The target was a bAvd-like domain-containing protein from Desulfobacterales.

Target sequence: MTLQTGDIHALTRVYDLLLWIIPVLEKYPKTQKFLLADRIETGLLDIQDLLLQAVYTKQKLQALHQSNMRLEQIRFLIRLSKDLRFLGLKQYEHASGRVDEIGREIGGWIRHCRGRETQ

Starting nanobody, numbered sequentially along the chain: QVQLQESGGGLVQAGGSLRLSCAKSGRPLILYYMGWFRQAPGKEREFVAAIRLFFGITNYADSVKGRFTILRDKGMNTAYLQMNSLEPEDTAVYYCAATLGRSLTLSSAAFWGQGTQVTVSS

The two are predicted to dock like this:
């Protein structure tokens, strides 16, 4: 039953990550807010937009694959944030775990769409 | 779906002030921009102001610069338009708008409010 609401799950996970991470990003050093923090926030908002487009379009796979590509970029930027000490280890582990969860939801959505394609 | 609800419109004398509010409700999405457009009788809907919710970066139409200020709350669910030194030419229906994309234009706005009337008498 979760597959017929898989688009809702992916969107919910992205929303929850945005809610959690935006206050964290606001605490980055001023010199990095307009570089690293901006890229993380805008990348997550781009994923939110792509997933919403996937809800309303027949060509869902293109938006879903683009979301995956953006998510890999976000994973890299979150690791960079930890390496530069803008995130603590616990914050990094939490953010990384949420990114992994979003990836699993998008992957499940892709499999669902491919299953409907073969029908 | 995301819903936008304006409030704060009304009748004011020239030189006066009004503060409009726009509250987001419905589907839990983080908006990129919130802002206002306006439409005077017999004219096209035009851009007034926008704010990027994360950074608070603002943009204004030339006709309102220095008189209007767009603000947001910390929760990023409400945007405000403080309108000072109002002129009869500011009379219009004011529409709240929002987007998930990187620009707020008539064609890019994903969500619209129903509008609130602002009337400036001489």
């Amino acid at each position: 039953m979760t597959l017929q609401t898989g688009d809702i799950h992916a969107l919910t996970r992205v929303y929850d990550l945005l809610l959690w991470i935006i206050p964290v990003l606001e605490k980055y050093p001023k010199t990095q807010k307009f570089l690293l923090a901006d890229r993380i926030e805008t990348g997550l908002l781009d994923i939110q937009d792509l997933l919403l487009q996937a809800v309303y379009t027949k060509q869902k796979l293109q938006a879903l694959h683009q979301s995956n590509m953006r998510l890999e970029q976000i994973r890299f930027l979150i690791r960079l944030s930890k390496d530069l000490r803008f995130l603590g280890l616990k914050q990094y582990e939490h953010a990384s775990g949420r990114v992994d969860e979003i990836g699993r939801e998008i992957g499940g959505w892709i499999r669902h769409c491919r299953g409907r394609e073969t029908q | 779906q995301v819903q936008l609800q304006e409030s704060g419109g009304g009748l004011v004398q020239a030189g006066g002030s009004l503060r409009l509010s726009c509250a987001k409700s419905g589907r839990p999405l983080i908006l990129y921009y919130m802002g206002w457009f306006r439409q005077a009788p017999g004219k096209e809907r035009e851009f007034v102001a926008a704010i990027r919710l994360f950074f608070g970066i603002t943009n204004y139409a030339d006709s309102v610069k220095g008189r209007f200020t767009i603000l947001r709350d910390k929760g990023m669910n409400t945007a405000y338009l403080q309108m000072n030194s109002l002129e009869p030419e500011d009379t219009a229906v004011y529409y709240c708008a929002a987007t998930l994309g990187r620009s707020l234009t008539l064609s890019s706005a994903a969500f619209w409010g129903q509008g609130t009337q602002v009337t400036v008498s001489s």

All structures and binding outcomes here were computed, so experiments might show something different.

Trial 1 made the swaps Pro28Arg + Leu29Ile in the binder's CDR1, and predicted binding came out about equal to the start, which remained the current lead. Arg28 kept proline's contact with target Tyr15 and added a salt bridge to Asp16. Ile29 still lay against target Gln48 and also reached Leu52. The extra contacts brought no clear benefit.

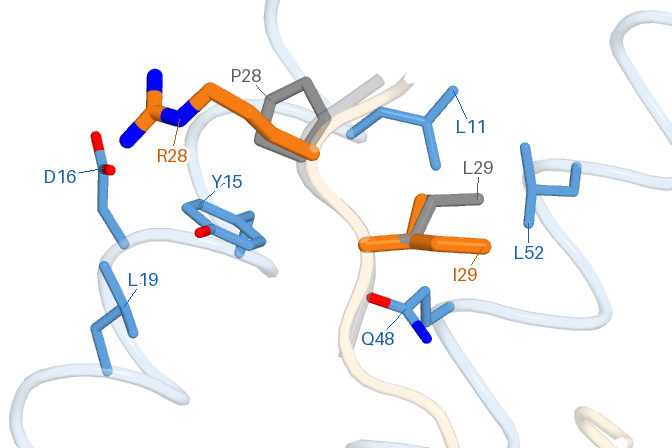
Pro28Arg + Leu29Ile near target Tyr15, Asp16, Gln48 and Leu52, with old side chains in gray, new ones in orange and target residues in blue. Throughout, dashed lines are the polar contacts of just the one model drawn; a bond that most other predictions lack is treated as absent in the text.

In trial 2, the modelled effect of Leu29Glu was a large reduction in target engagement. Leucine had rested against target Gln48, whereas the variant could not be placed reliably. Putting a carboxylate where a hydrocarbon had packed may have been costly.

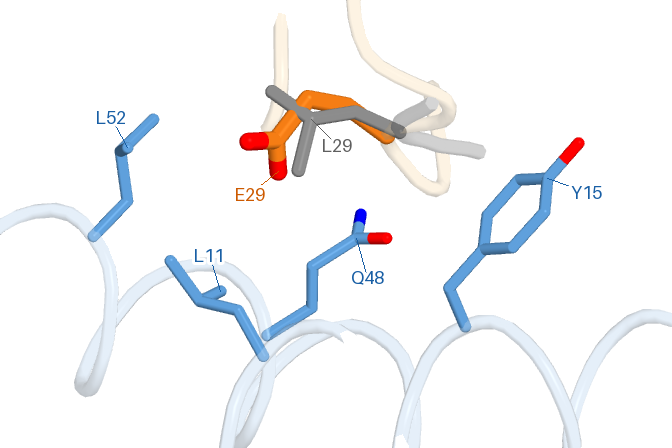
Leu29Glu laid onto the earlier pose, beside target Tyr15, Gln48 and Leu52.

With Ile30Val + Phe55Trp in trial 3, predicted binding improved, and the pair entered the current lead. The smaller Val30 preserved the packing against target Tyr15, Leu18 and Leu45 and the backbone hydrogen bond to Gln48. In CDR2, Phe55 had touched target Lys33 and Phe34; Trp55 met Lys33, Ala37 and Asp38, hydrogen-bonding to the last. Binder Met76 lost touch with target Ile22. Tryptophan's ring NH offered a plausible advantage, but neither swap was tested alone.

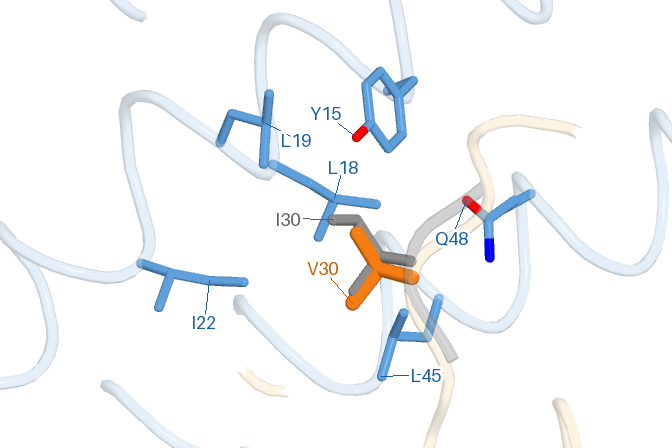
Ile30Val among target Tyr15, Leu18, Leu45 and Gln48.

Trial 4, Trp55Gly + Arg102Lys, was predicted to be highly detrimental to binding. Glycine removed the ring that had engaged target Lys33, Ala37 and Asp38. In CDR3, Arg102 had touched target Thr42 and paired with Asp46, and lysine retained its charge. With no dependable pose, the damage could not be traced further.

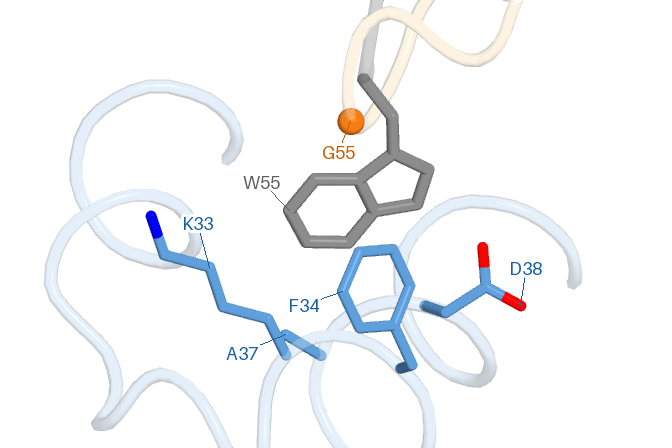
Trp55Gly beside target Lys33, Phe34, Ala37 and Asp38.

Introduced in trial 5, Arg27Met + Gly101Asn + Ala110Arg gave a higher computed affinity, and all three were carried forward. Met27 kept arginine's packing against target Leu52 but gave up its hydrogen bond to Tyr56. Neither CDR3 position had made a stable contact before; now Asn101 grazed target Asp49 and Arg110 formed a salt bridge with it. Binder Met76 regained target Ile22, and binder Arg102 no longer sat near the like charge of target Arg70. Better charge matching may have helped.

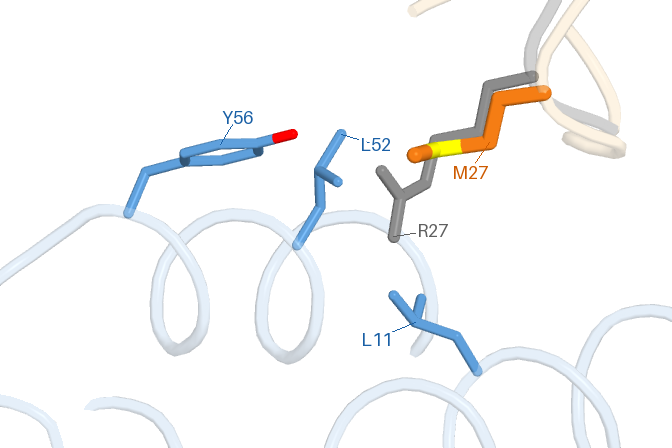
Arg27Met near target Leu11, Leu52 and Tyr56.

With Val30Ile + Tyr32Ser + Trp55Gly in trial 6, modelled binding came out far weaker than for the current lead. Ile30 made the same contacts as valine, but Ser32 only brushed target Leu45, where tyrosine had packed. Gly55 exchanged tryptophan's hold on target Lys33, Phe34 and Asp38 for a faint touch on Glu26. Losing two aromatic rings probably left too little contact surface.

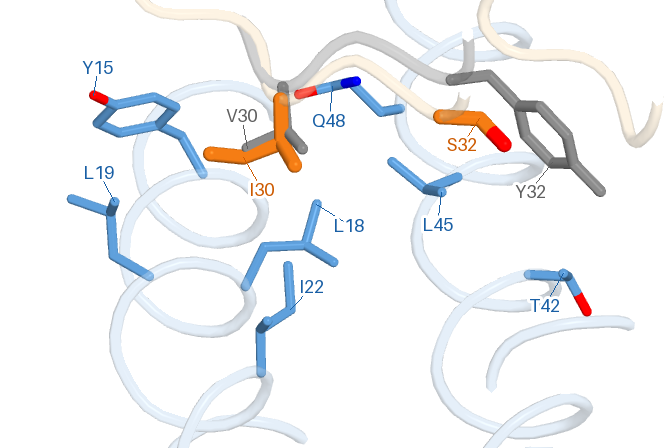
Val30Ile + Tyr32Ser facing target Tyr15, Leu18, Thr42 and Leu45.

In trial 7, Pro28Glu increased predicted target engagement and joined the current lead. Glutamate lay against target Tyr15 as proline had, so the local contact did not explain the gain. Elsewhere, binder Trp55 reached target Ala37, binder Ile57 met target Phe34, and binder Asn101 hydrogen-bonded to target Asp46. Releasing proline's backbone constraint perhaps let the nanobody settle differently.

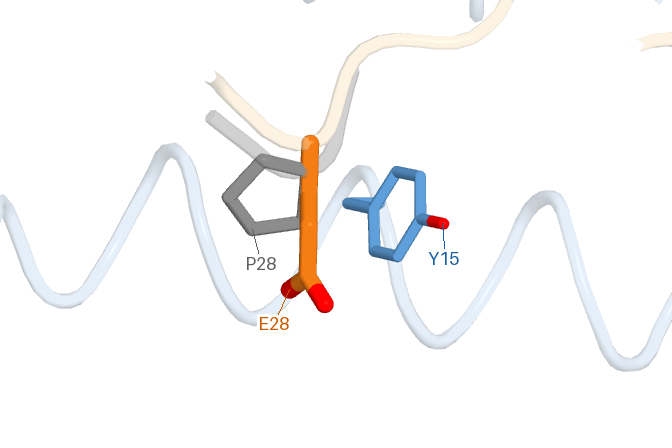
Pro28Glu next to target Tyr15.

With Phe54Asp + Asn101Gln in trial 8, computed binding weakened sharply, and no trustworthy pose emerged. Phe54 had covered target Ile22, Leu25, Glu26 and Glu41, so aspartate would have brought a negative charge toward two glutamates. The longer glutamine may also have disrupted Asn101's hydrogen bonds to target Asp46 and Asp49.

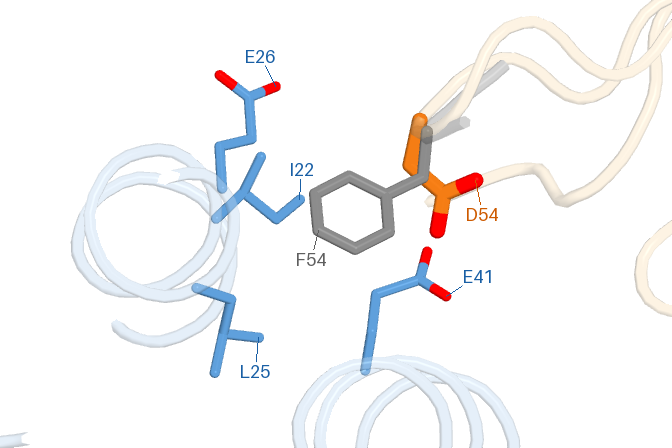
Phe54Asp superimposed on the earlier pose, with target Ile22, Leu25, Glu26 and Glu41.

Trial 9, Tyr32Arg, was predicted to be unfavorable for binding. Tyrosine had leaned on target Thr42 and Leu45; arginine kept Leu45 and formed a salt bridge to Asp46. However, binder Asn101 lost its hydrogen bonds to target Asp46 and Asp49, and binder Ile57 left target Phe34. The new salt bridge apparently did not repay those losses.

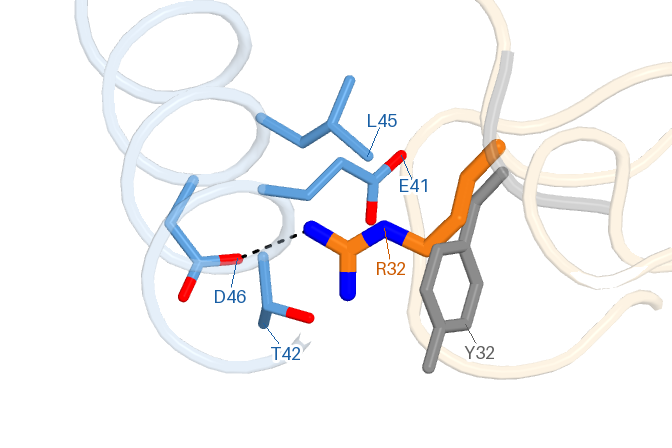
Tyr32Arg beside target Thr42, Leu45 and Asp46.

Introduced in trial 10, Leu29Tyr + Arg52Lys severely compromised the expected affinity. Leu29 had touched target Gln48, and Arg52 had made salt bridges to target Asp38 and Glu41. Lysine's single amino group may have spanned these acids less well than arginine's broad guanidinium, though the variant's placement was too uncertain to tell.

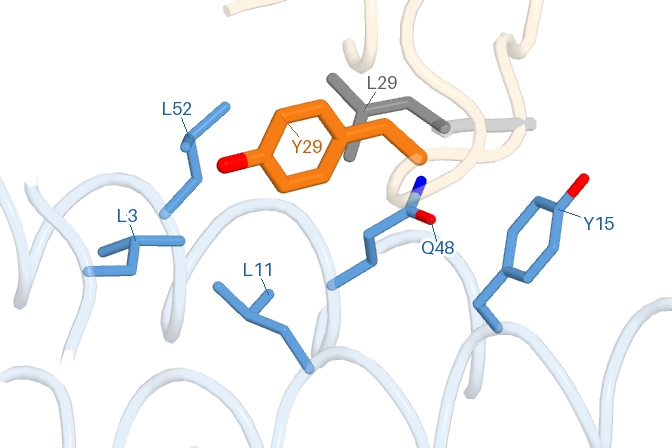
Leu29Tyr near target Tyr15, Gln48 and Leu52.

With Leu29Arg + Tyr32Val + Phe54Met in trial 11, predicted binding came out much weaker than for the current lead. The swaps put a charge at the contact with target Gln48, removed the ring lying on target Thr42 and Leu45, and replaced the ring over target Ile22 and Leu25 with a flexible chain. No reliable new contacts were available to suggest which mattered most.

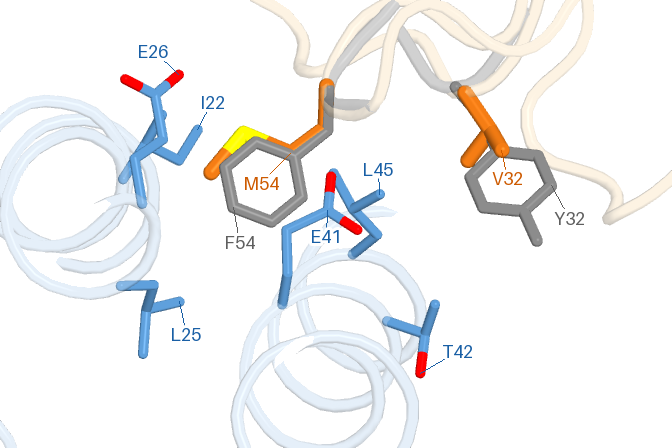
Tyr32Val + Phe54Met laid onto the earlier pose, with target Ile22, Leu25, Thr42 and Leu45.

In trial 12, the computed effect of Phe54Ile + Asn101Asp was a steep drop in target engagement. Ile54 retained target Ile22 and Glu41 but traded Leu25 and Glu26 for Leu45. Binder Trp55 shifted from target Phe34 and Asp38 toward Leu25, Glu26 and Glu41. Asp101 replaced asparagine's hydrogen bonds with a negative charge close to target Asp49, making repulsion a likely contributor.

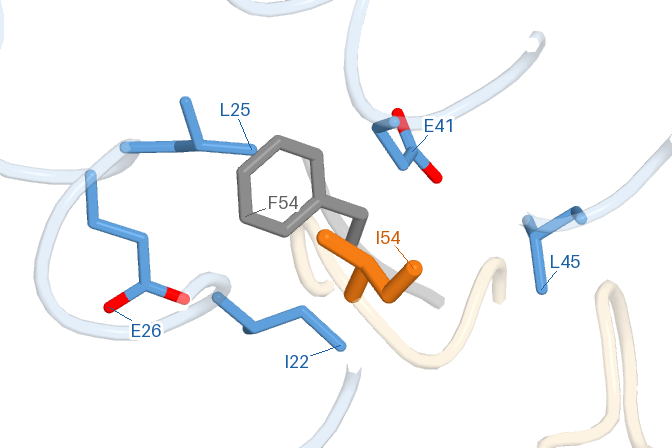
Phe54Ile among target Ile22, Leu25, Glu41 and Leu45.

With Phe54Ser in trial 13, modelled binding improved, and this variant became the current lead. Serine gave up the ring's contacts with target Leu25 and Glu26, but still touched Ile22 and hydrogen-bonded to Glu41. Binder Trp55 picked up target Glu26 while losing its hydrogen bond to Asp38. A small, neutral hydroxyl seemed to suit this partly acidic patch.

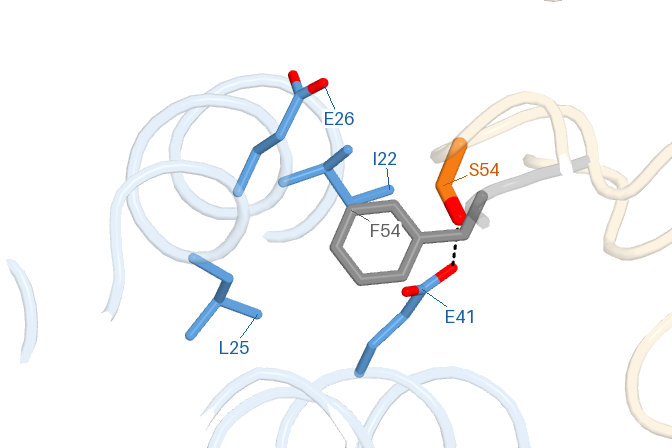
Phe54Ser facing target Ile22, Leu25, Glu26 and Glu41.

Trial 14 applied Leu29Tyr + Arg52Lys to the updated lead, and the pair was again predicted to be very harmful to binding. Tyr29 kept target Gln48 and added Leu52 and a hydrogen bond to Asp49, but Lys52 held only target Glu41, leaving Asp38. Although binder Tyr32 and Trp55 found new contacts, Trp55 lost target Asp38, and binder Asn101 lost target Leu45 and Asp46. The missing salt bridge or this wider rearrangement may have outweighed the gains.

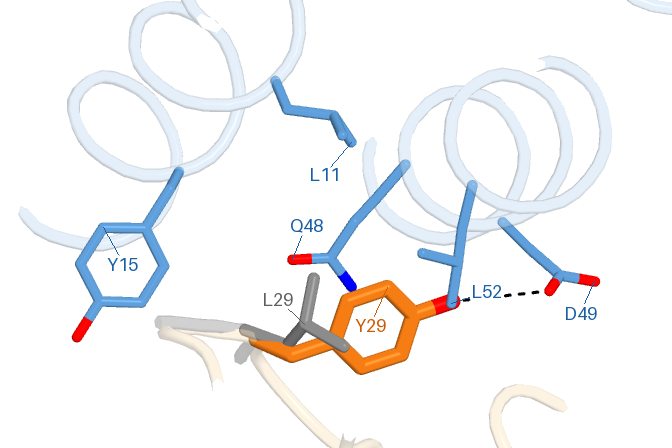
Leu29Tyr beside target Gln48, Asp49 and Leu52.

Introduced in trial 15, Ser54Met + Asn101Phe gave a much lower predicted affinity. Met54 lay against target Ile22, Leu25 and Glu41 without serine's hydrogen bond. Phe101 made no lasting contact, whereas asparagine had engaged target Leu45, Asp46 and Asp49. Binder Ile57 also lost target Phe34. Both swaps removed hydrogen-bond donors facing acids, and either could have contributed.

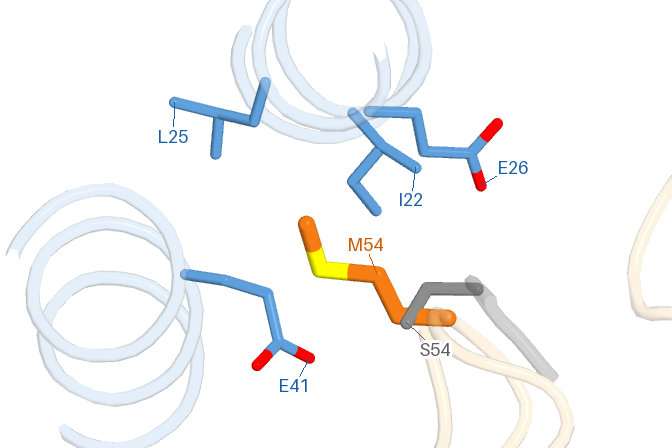
Ser54Met near target Ile22, Leu25, Glu26 and Glu41.

With Asn101Tyr in trial 16, computed binding came out far weaker than for the current lead. Tyrosine sustained none of asparagine's contacts with target Leu45, Asp46 and Asp49, and binder Trp55 slipped off target Glu26. This single swap isolated position 101, suggesting that a compact amide fitted where a bulky ring could not.

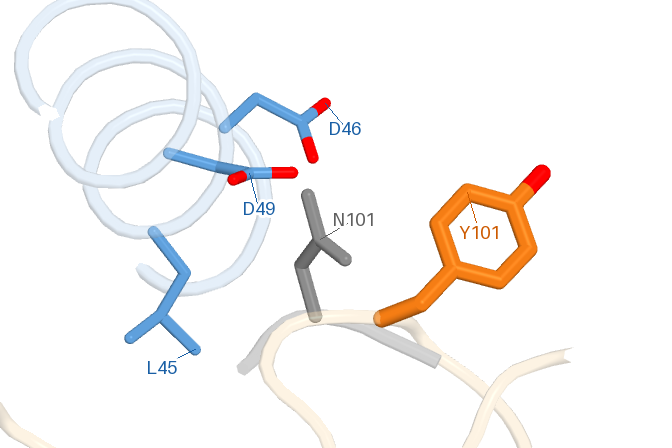
Asn101Tyr beside target Leu45, Asp46 and Asp49.

The best design was therefore that of trial 13, carrying Arg27Met + Pro28Glu + Ile30Val + Phe54Ser + Phe55Trp + Gly101Asn + Ala110Arg. It was predicted to bind far better than the start, with a confidently modelled interface.

Final sequence: QVQLQESGGGLVQAGGSLRLSCAKSGMELVLYYMGWFRQAPGKEREFVAAIRLSWGITNYADSVKGRFTILRDKGMNTAYLQMNSLEPEDTAVYYCAATLNRSLTLSSARFWGQGTQVTVSS

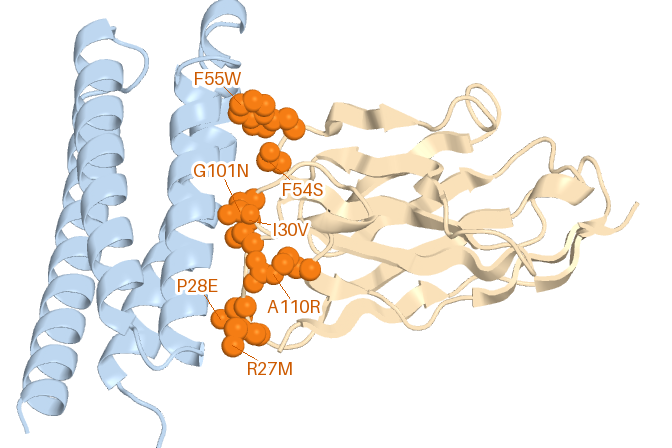
The whole final complex, with the target in pale blue, the binder in pale orange and side chains that differ from the start as orange spheres.

Overall, the predictions favored a binder that combined nonpolar packing on the target's helices with hydrogen-bond donors and positive charges facing their acids. In CDR1, this meant aliphatic Leu29 on target Gln48, compact Val30 on target Tyr15, Leu18 and Leu45, aromatic Tyr32 on target Thr42 and Leu45, and glutamate in place of proline at 28. In CDR2, it meant Arg52 bridging target Asp38 and Glu41, a small hydroxyl at 54 for Glu41, and a broad tryptophan ring at 55. In CDR3, neutral Asn101 bonded to target Asp46 and Asp49, while binder Arg110 paired with the latter.

Single swaps argued against glutamate at binder position 29, arginine at 32 and tyrosine at 101. Glycine at 55, lysine at 52 and aspartate at 54 or 101 also looked worth avoiding, though they were tried only alongside other swaps. An added salt bridge did not guarantee better predicted binding, particularly when existing hydrogen bonds were lost along with the change.